The target is a DUF3237 domain-containing protein with this sequence: MNFEEVLTVNVKIESAFDVKNDNGDSAVMILFTGDATGKYFEGNILPGGVDTQIIGKSGYKHTLSARYMIEGRDHTGENCRIFIENNGNFGNAPEGVLFRTYPKIITDSEALDFLNHALLVGEGYPAENGVIIKIFRAL

The starting design is a 68-residue minibinder: MLYTLELEIGGKKVRIYLWPFDEEESEDELEFSSVLVAVDELNEKGKLKKEVAFGIAKNVKVLKELLQ

Structure prediction before any mutation:
């Protein structure tokens, strides 16, 4: 199956809050800012983006779920918004990849309507300012 | 800012990622009042074997020479 990168999200980690629970799951909520770039879109992350991570006892089953809105311009020059819900897990990622994700995208861009219907996968990478999320669509 | 170090602890190779929320620098050290930390055990080939720890750590000092 062939994939095309459709969006790069540059995440800057700003703060976090946690609850550590020795008897079960712990949680970390990570607040972030940043921007998004790529062939099809350029814009910024709006306030309120949060990555909620759940860590099982002894590190077993570590998941993430991020929800955020980006705002900018599509490649035709039209203003639009892109909502992203990005769910994934840690472990079993290829070398150099922190995690794999399965994003859902909702956008009001006519030119980017294919993102509303695409099969999407994401990969997270370590980066100087935090993390980079690359989102790919199946062709 | 992301900082990475690799160490050997008890015969095991370990990679540590540090995403600090603050940073104070001296000649030889960085100090973080609060930092998001991931700790991974690596296999003999340097690939992820298992996740050891993930969370927020407080009052961390690290020697700059250990950072990548």

The site spans several target strands and their neighboring loops. At the start, binder Y17 and W19 lie against a largely nonpolar patch that includes target I13, L98 and P126, while binder F54 and I56 cover the strand surface around target A16, V28 and I55. All structures and effects on binding described here are computed predictions, not laboratory measurements. Each candidate is compared with its parent, the best design up to that point, and mutations always refer to the binder.

What does L2→P + D40→Y do, when L2 touches target P126 and A127 and shares a backbone hydrogen bond with E128, and D40 has no lasting contact?

Predicted affinity increases greatly, and this candidate becomes the parent. P2 stays against P126 and A127 but gives up the hydrogen bond, as might be expected of a residue with no backbone NH. Y40 rests on target L98 and hydrogen-bonds to its backbone, while binder W19 gains a bond to the backbone of target A127. The new tyrosine contact is a plausible source of the gain, though the mutations are not tested separately.

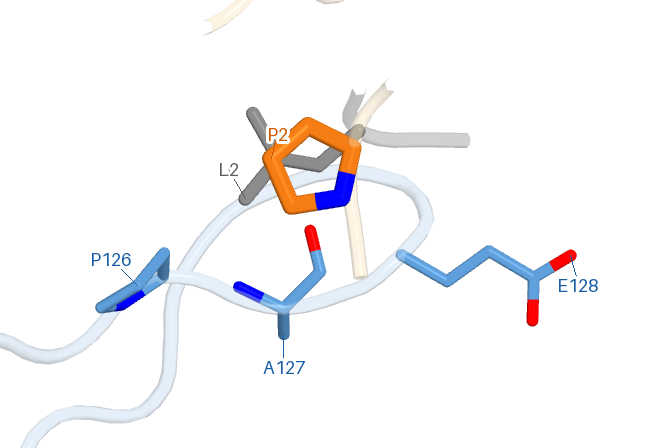
L2→P is shown beside target P126, A127 and E128, with the old side chain gray, the new one orange and the target residues blue. Here and below, any dashes link polar atoms that lie close in one sampled model; a bond that most other predictions lack is treated as absent in the text.

Binder F21 lies along target I13 through A16, and binder L48 touches target G96, V97 and L98, with a backbone hydrogen bond to G96. How does F21→M + L48→T fare?

Predicted affinity is about the same, so the parent stays. M21 still reaches I13, S15 and A16. T48 keeps the backbone bond and trades leucine's packing for hydrogen bonds to the backbone of G96 and V97, which may be a roughly even exchange.

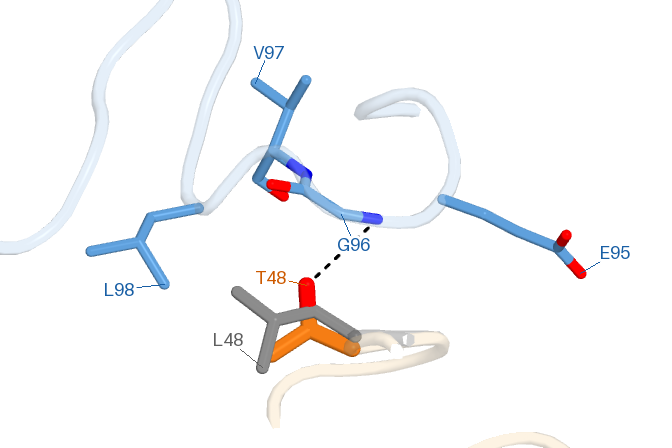
L48→T is shown with target E95, G96, V97 and L98.

What about L7→K + F21→L, which changes a residue with no steady target contact along with that same phenylalanine?

The pair is predicted to strengthen binding, and both mutations are carried forward. K7 makes no steady contact either, and L21 touches only target A16. The contacts do not explain the gain, but they suggest that broad aromatic coverage of this strand is dispensable.

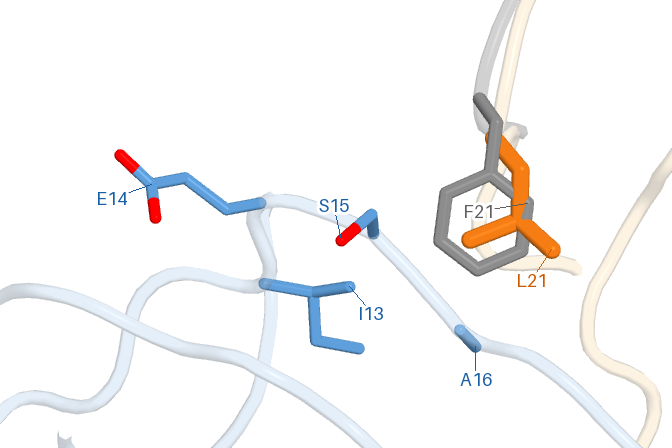
F21→L is shown with target I13, E14, S15 and A16.

Binder Y17 rests on target L98 and P126, while K47 only grazes target E95 and G96. What follows from Y17→H + K47→G?

Predicted affinity is much lower. H17 keeps P126 but loses L98, and G47 just brushes the target loop. The hydrogen bonds from binder Y40 to target L98 and from binder N43 to target E95 also disappear. The smaller, more polar ring may cover the nonpolar patch poorly, and glycine may loosen the binder loop.

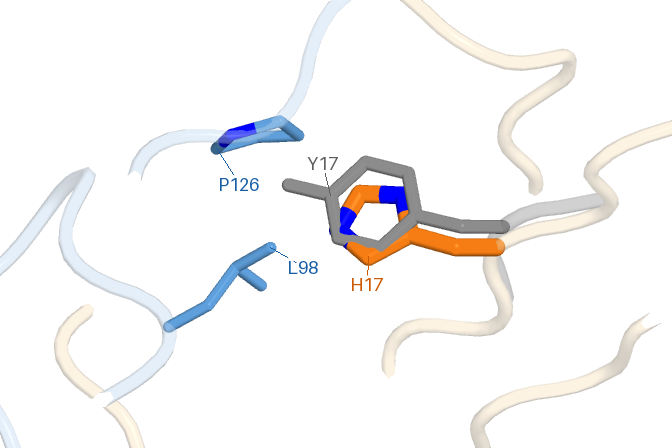
Y17→H is shown with target L98 and P126.

How does Y40→F + L48→I compare, given that both old residues touch target L98 and each hydrogen-bonds to the target backbone, at L98 and G96 respectively?

Predicted affinity decreases sharply. F40 still touches L98 but has no hydroxyl to bond with it. I48, which branches closer to its backbone than leucine does, loses the G96 bond and only skims V97 and L98. Losing two attachments to one short target segment probably accounts for the drop.

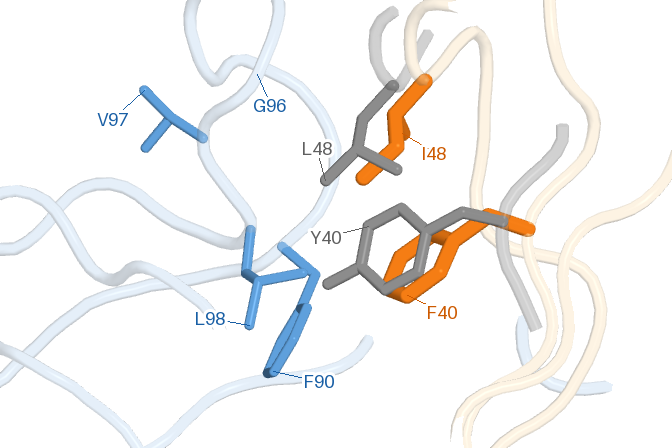
L48→I and Y40→F are shown with target F90, G96, V97 and L98.

Binder P2 sits against target P126 and A127, and K49 has no consistent partner. What comes of P2→L + K49→S?

Predicted affinity is essentially unchanged, and the parent is kept. L2 holds both contacts and recovers its backbone bond with target E128, while binder K45 gains a salt bridge to target E95. Either leucine or proline seems to suit position 2, which points indirectly to Y40 as the source of the first gain.

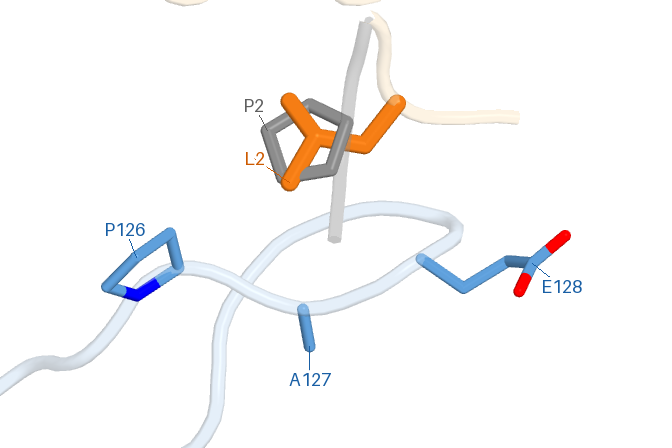
P2→L is shown with target P126, A127 and E128.

What happens with L21→F + F32→M, where L21 touches target A16 and F32 has no regular contact with the target?

This candidate is predicted to weaken binding greatly. F21 regains target I13 and S15, and M32 makes no steady contact, so the interface offers no clear explanation. F32 might support the binder's own fold, but that is an inference.

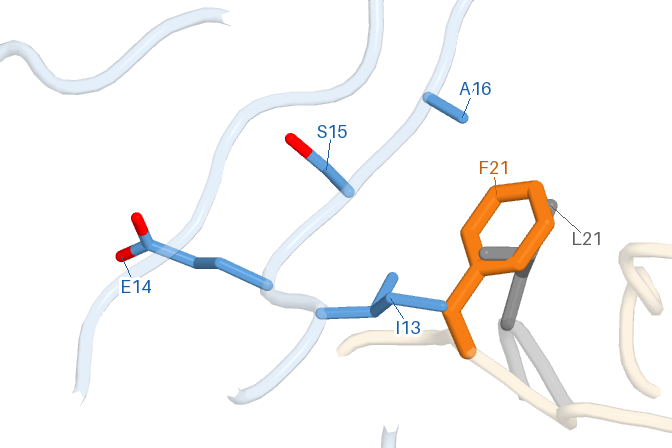
L21→F is shown with target I13, E14, S15 and A16.

Binder Y40 bonds to the backbone of target L98, and I56 covers target A16, F17, D18 and V28 while its backbone bonds to K20. What is the effect of Y40→I + I56→S?

Predicted affinity is far lower, and the binder cannot be placed reliably enough to describe new contacts. Isoleucine cannot supply tyrosine's hydrogen bond, and serine offers little nonpolar surface, so two separate parts of the interface may suffer at once.

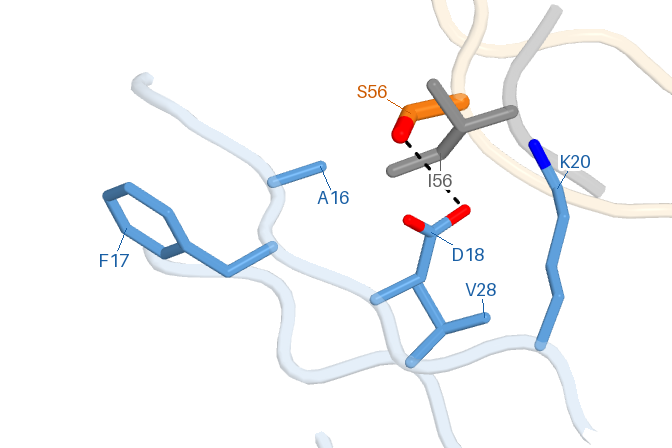
I56→S is shown with target A16, F17, D18, K20 and V28.

At the binder's N-terminus, M1 touches target P126, and P2 touches P126 and A127. Where does M1→K + P2→W lead?

Predicted affinity decreases markedly. K1 only grazes target E128 and N129, and W2 settles on G130. Binder W19 loses its contact with P126 and its hydrogen bonds to the backbone of A127 and G130. The bulky new tryptophan may disturb W19's seat on this loop, although the lysine could contribute too.

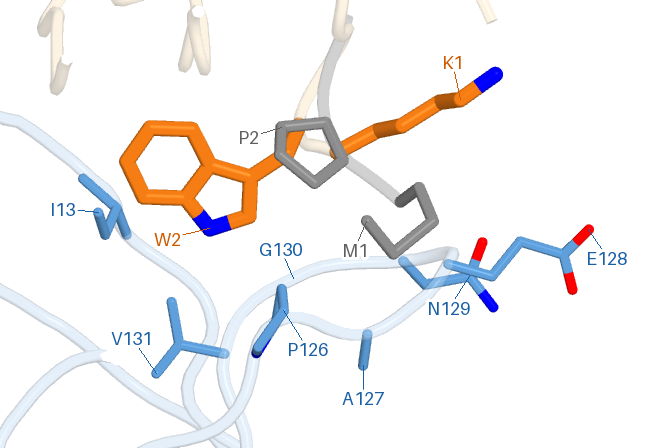
P2→W and M1→K are shown with target I13 and P126 through V131.

And M1→E + L21→S, which replaces the side chains touching target P126 and A16, respectively?

Predicted affinity is much lower, with no trustworthy arrangement of the complex. Both mutations put polar groups where the parent meets nonpolar target residues, a likely cost that cannot be assigned to either alone.

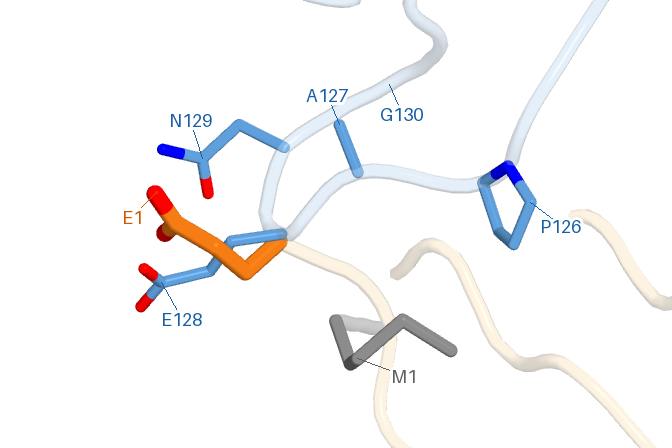
M1→E is shown near target P126 through G130, with the candidate laid onto the parent's pose.

Binder F54 nestles among target V28, Q53, I55 and H62, and L21 meets target A16. How does L21→S + F54→I turn out?

The combination is predicted to weaken binding substantially. S21 has no lasting contact, I54 keeps only I55 and H62, and binder I56 loses target V28. Both replacements are smaller and probably leave too much of the strand surface uncovered.

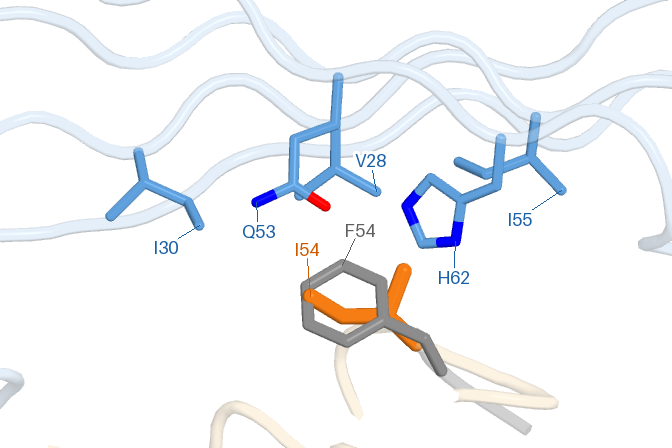
F54→I is shown with target V28, I30, Q53, I55 and H62.

What does L21→F + E51→D bring, when L21 touches target A16, and E51 hydrogen-bonds to target H62 and lies against both H62 and F90?

Predicted affinity holds about level, and the parent remains. F21 spreads across target I13 through A16, while the shorter D51 preserves the H62 bond and the F90 contact. Either acid appears adequate. Since F21 is tolerated here, F32→M becomes the likelier cause of the drop seen with L21→F + F32→M.

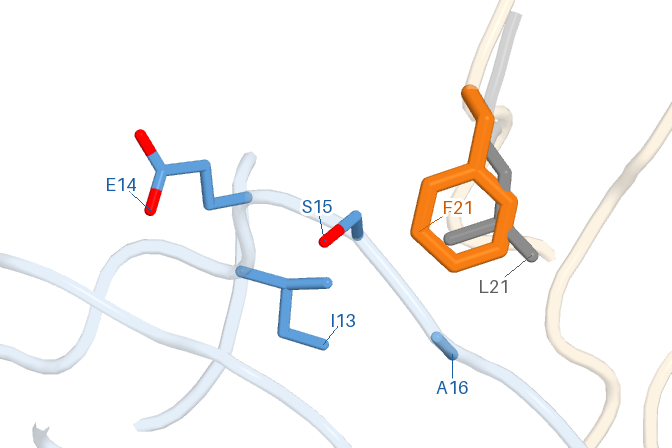
L21→F is shown alongside target I13 through A16.

Neither binder E23, in a strand, nor L66, in a loop, is in steady contact with the target. What results from E23→V + L66→D?

Predicted affinity increases, making this candidate the new parent. Neither new residue engages the target, though binder L36 now touches target I30. Valine favors strands and aspartate often suits loops, so the benefit may come through the binder's own structure, but the contacts do not establish a cause.

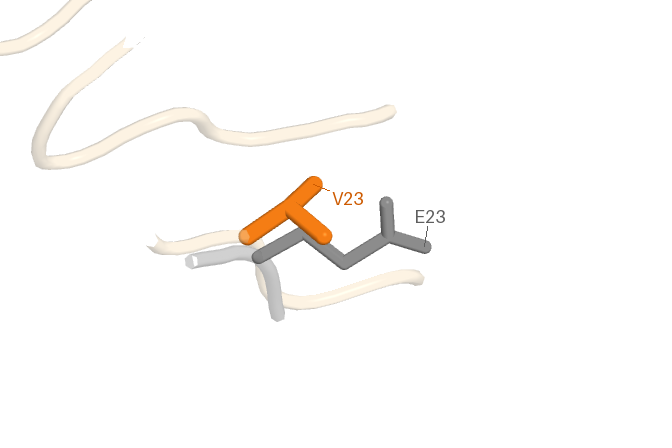
E23→V is shown, with no target residue close enough to be drawn.

How does the design respond to Y17→I + F54→Y, where Y17 covers target L98 and P126, and F54 contacts target V28, Q53, I55 and H62?

Predicted affinity decreases steeply, and the binder's placement is too uncertain to read contacts from. Isoleucine may lack the reach of the ring at position 17, or an added hydroxyl may fit poorly at position 54.

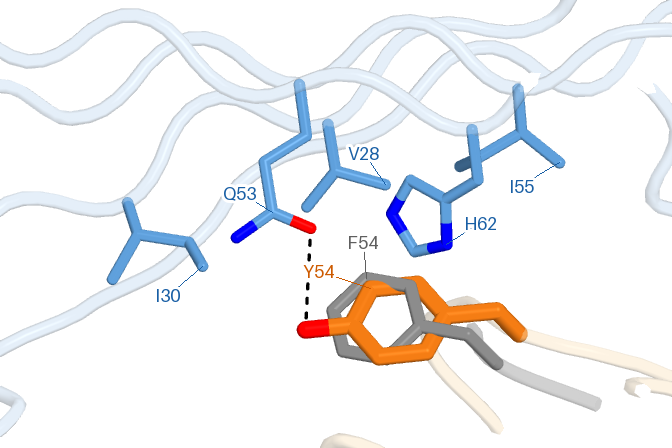
F54→Y is shown with target V28, I30, Q53, I55 and H62.

Binder W19 touches target I13, P126, N129 and G130 and bonds to the backbone of A127 and G130, while Y40 touches and bonds to target L98. What does W19→F + Y40→W do?

Predicted affinity is far lower. F19 retains only its packing against I13 and G130, and W40 touches L98 without a hydrogen bond. Being aromatic is apparently not enough: phenylalanine lacks the indole NH, and tryptophan does not put a donor where tyrosine holds its hydroxyl.

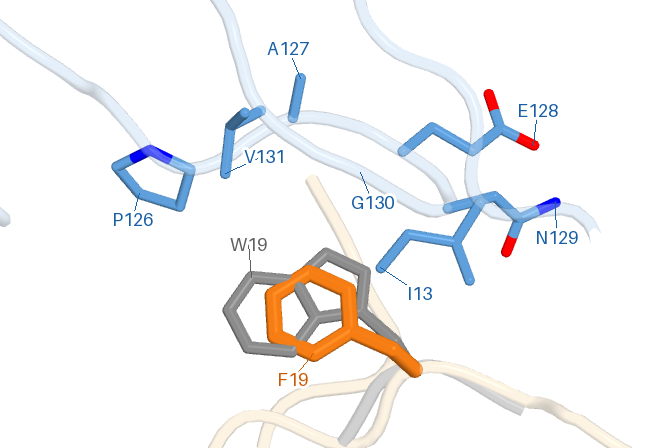
W19→F is shown with target I13 and P126 through V131.

What about L21→Q + K47→H, with L21 resting on target A16 and K47 just brushing target G96?

These mutations are predicted to weaken binding considerably. Q21 shifts to target S15, and H47 touches and hydrogen-bonds to target E95, so an added bond does not ensure a gain. As with the serine candidates, a polar residue at position 21 may be costly, though it is never tested alone.

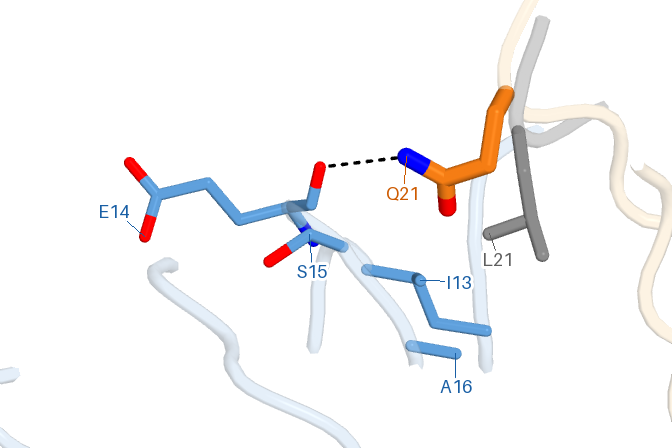
L21→Q is shown with target I13, E14, S15 and A16.

Binder T4 has no stable target contact, while Y40 lies on target L98 and bonds to its backbone. How does T4→V + Y40→F fare?

Predicted affinity decreases greatly. F40 keeps the packing but loses the bond, and binder W19 loses both target P126 and its bond to A127. An effect of V4 cannot be excluded, but every candidate that replaces Y40 does much worse, which suggests that its hydroxyl matters.

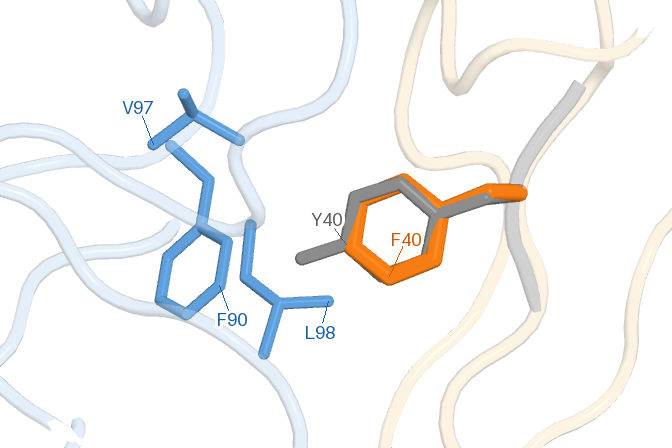
Y40→F is shown with target F90, V97 and L98.

The best design overall carries L2→P + L7→K + F21→L + E23→V + D40→Y + L66→D. Its predicted affinity is much higher than that of the starting design, and its interface is modelled with confidence. Its sequence is: MPYTLEKEIGGKKVRIYLWPLDVEESEDELEFSSVLVAVYELNEKGKLKKEVAFGIAKNVKVLKEDLQ

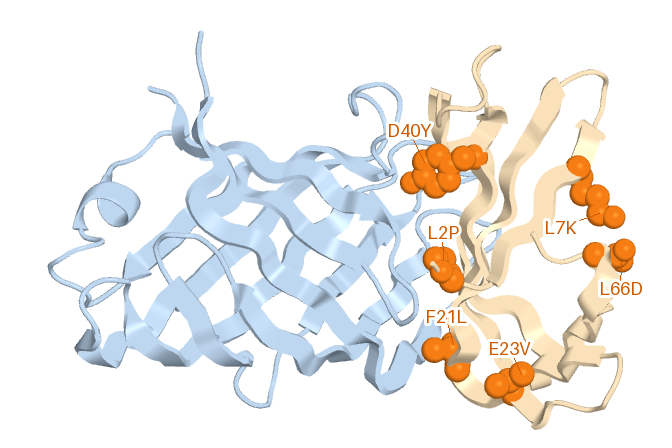
The whole final complex is shown with the target pale blue, the binder pale orange and the side chains that differ from the start as orange spheres.

What, then, does this target want from a binder?

The predictions favor nonpolar packing combined with hydrogen bonds to the target's backbone. On the binder, that means tyrosine at 40 for target L98, tryptophan at 19 for the target segment from P126 to G130, and tyrosine at 17 spanning target L98 and P126. They also favor a residue at 48 that keeps the backbone bond to target G96, as leucine and threonine do. Across the target strands, the preferred binder residues are phenylalanine at 54, isoleucine at 56 and a nonpolar side chain at 21, with either acid at 51 to meet target H62. Methionine followed by proline or leucine suits the N-terminus. Away from the interface, K7, V23 and D66 accompany predicted gains, and F32 seems worth keeping.

Because the mutations come in pairs, each preference is an inference. With that limit, the predictions argue against polar replacements at binder positions 1, 21 and 56, tryptophan at 2, smaller side chains at 17 and 54, and aromatic swaps that sacrifice the hydrogen bonds of W19 or Y40.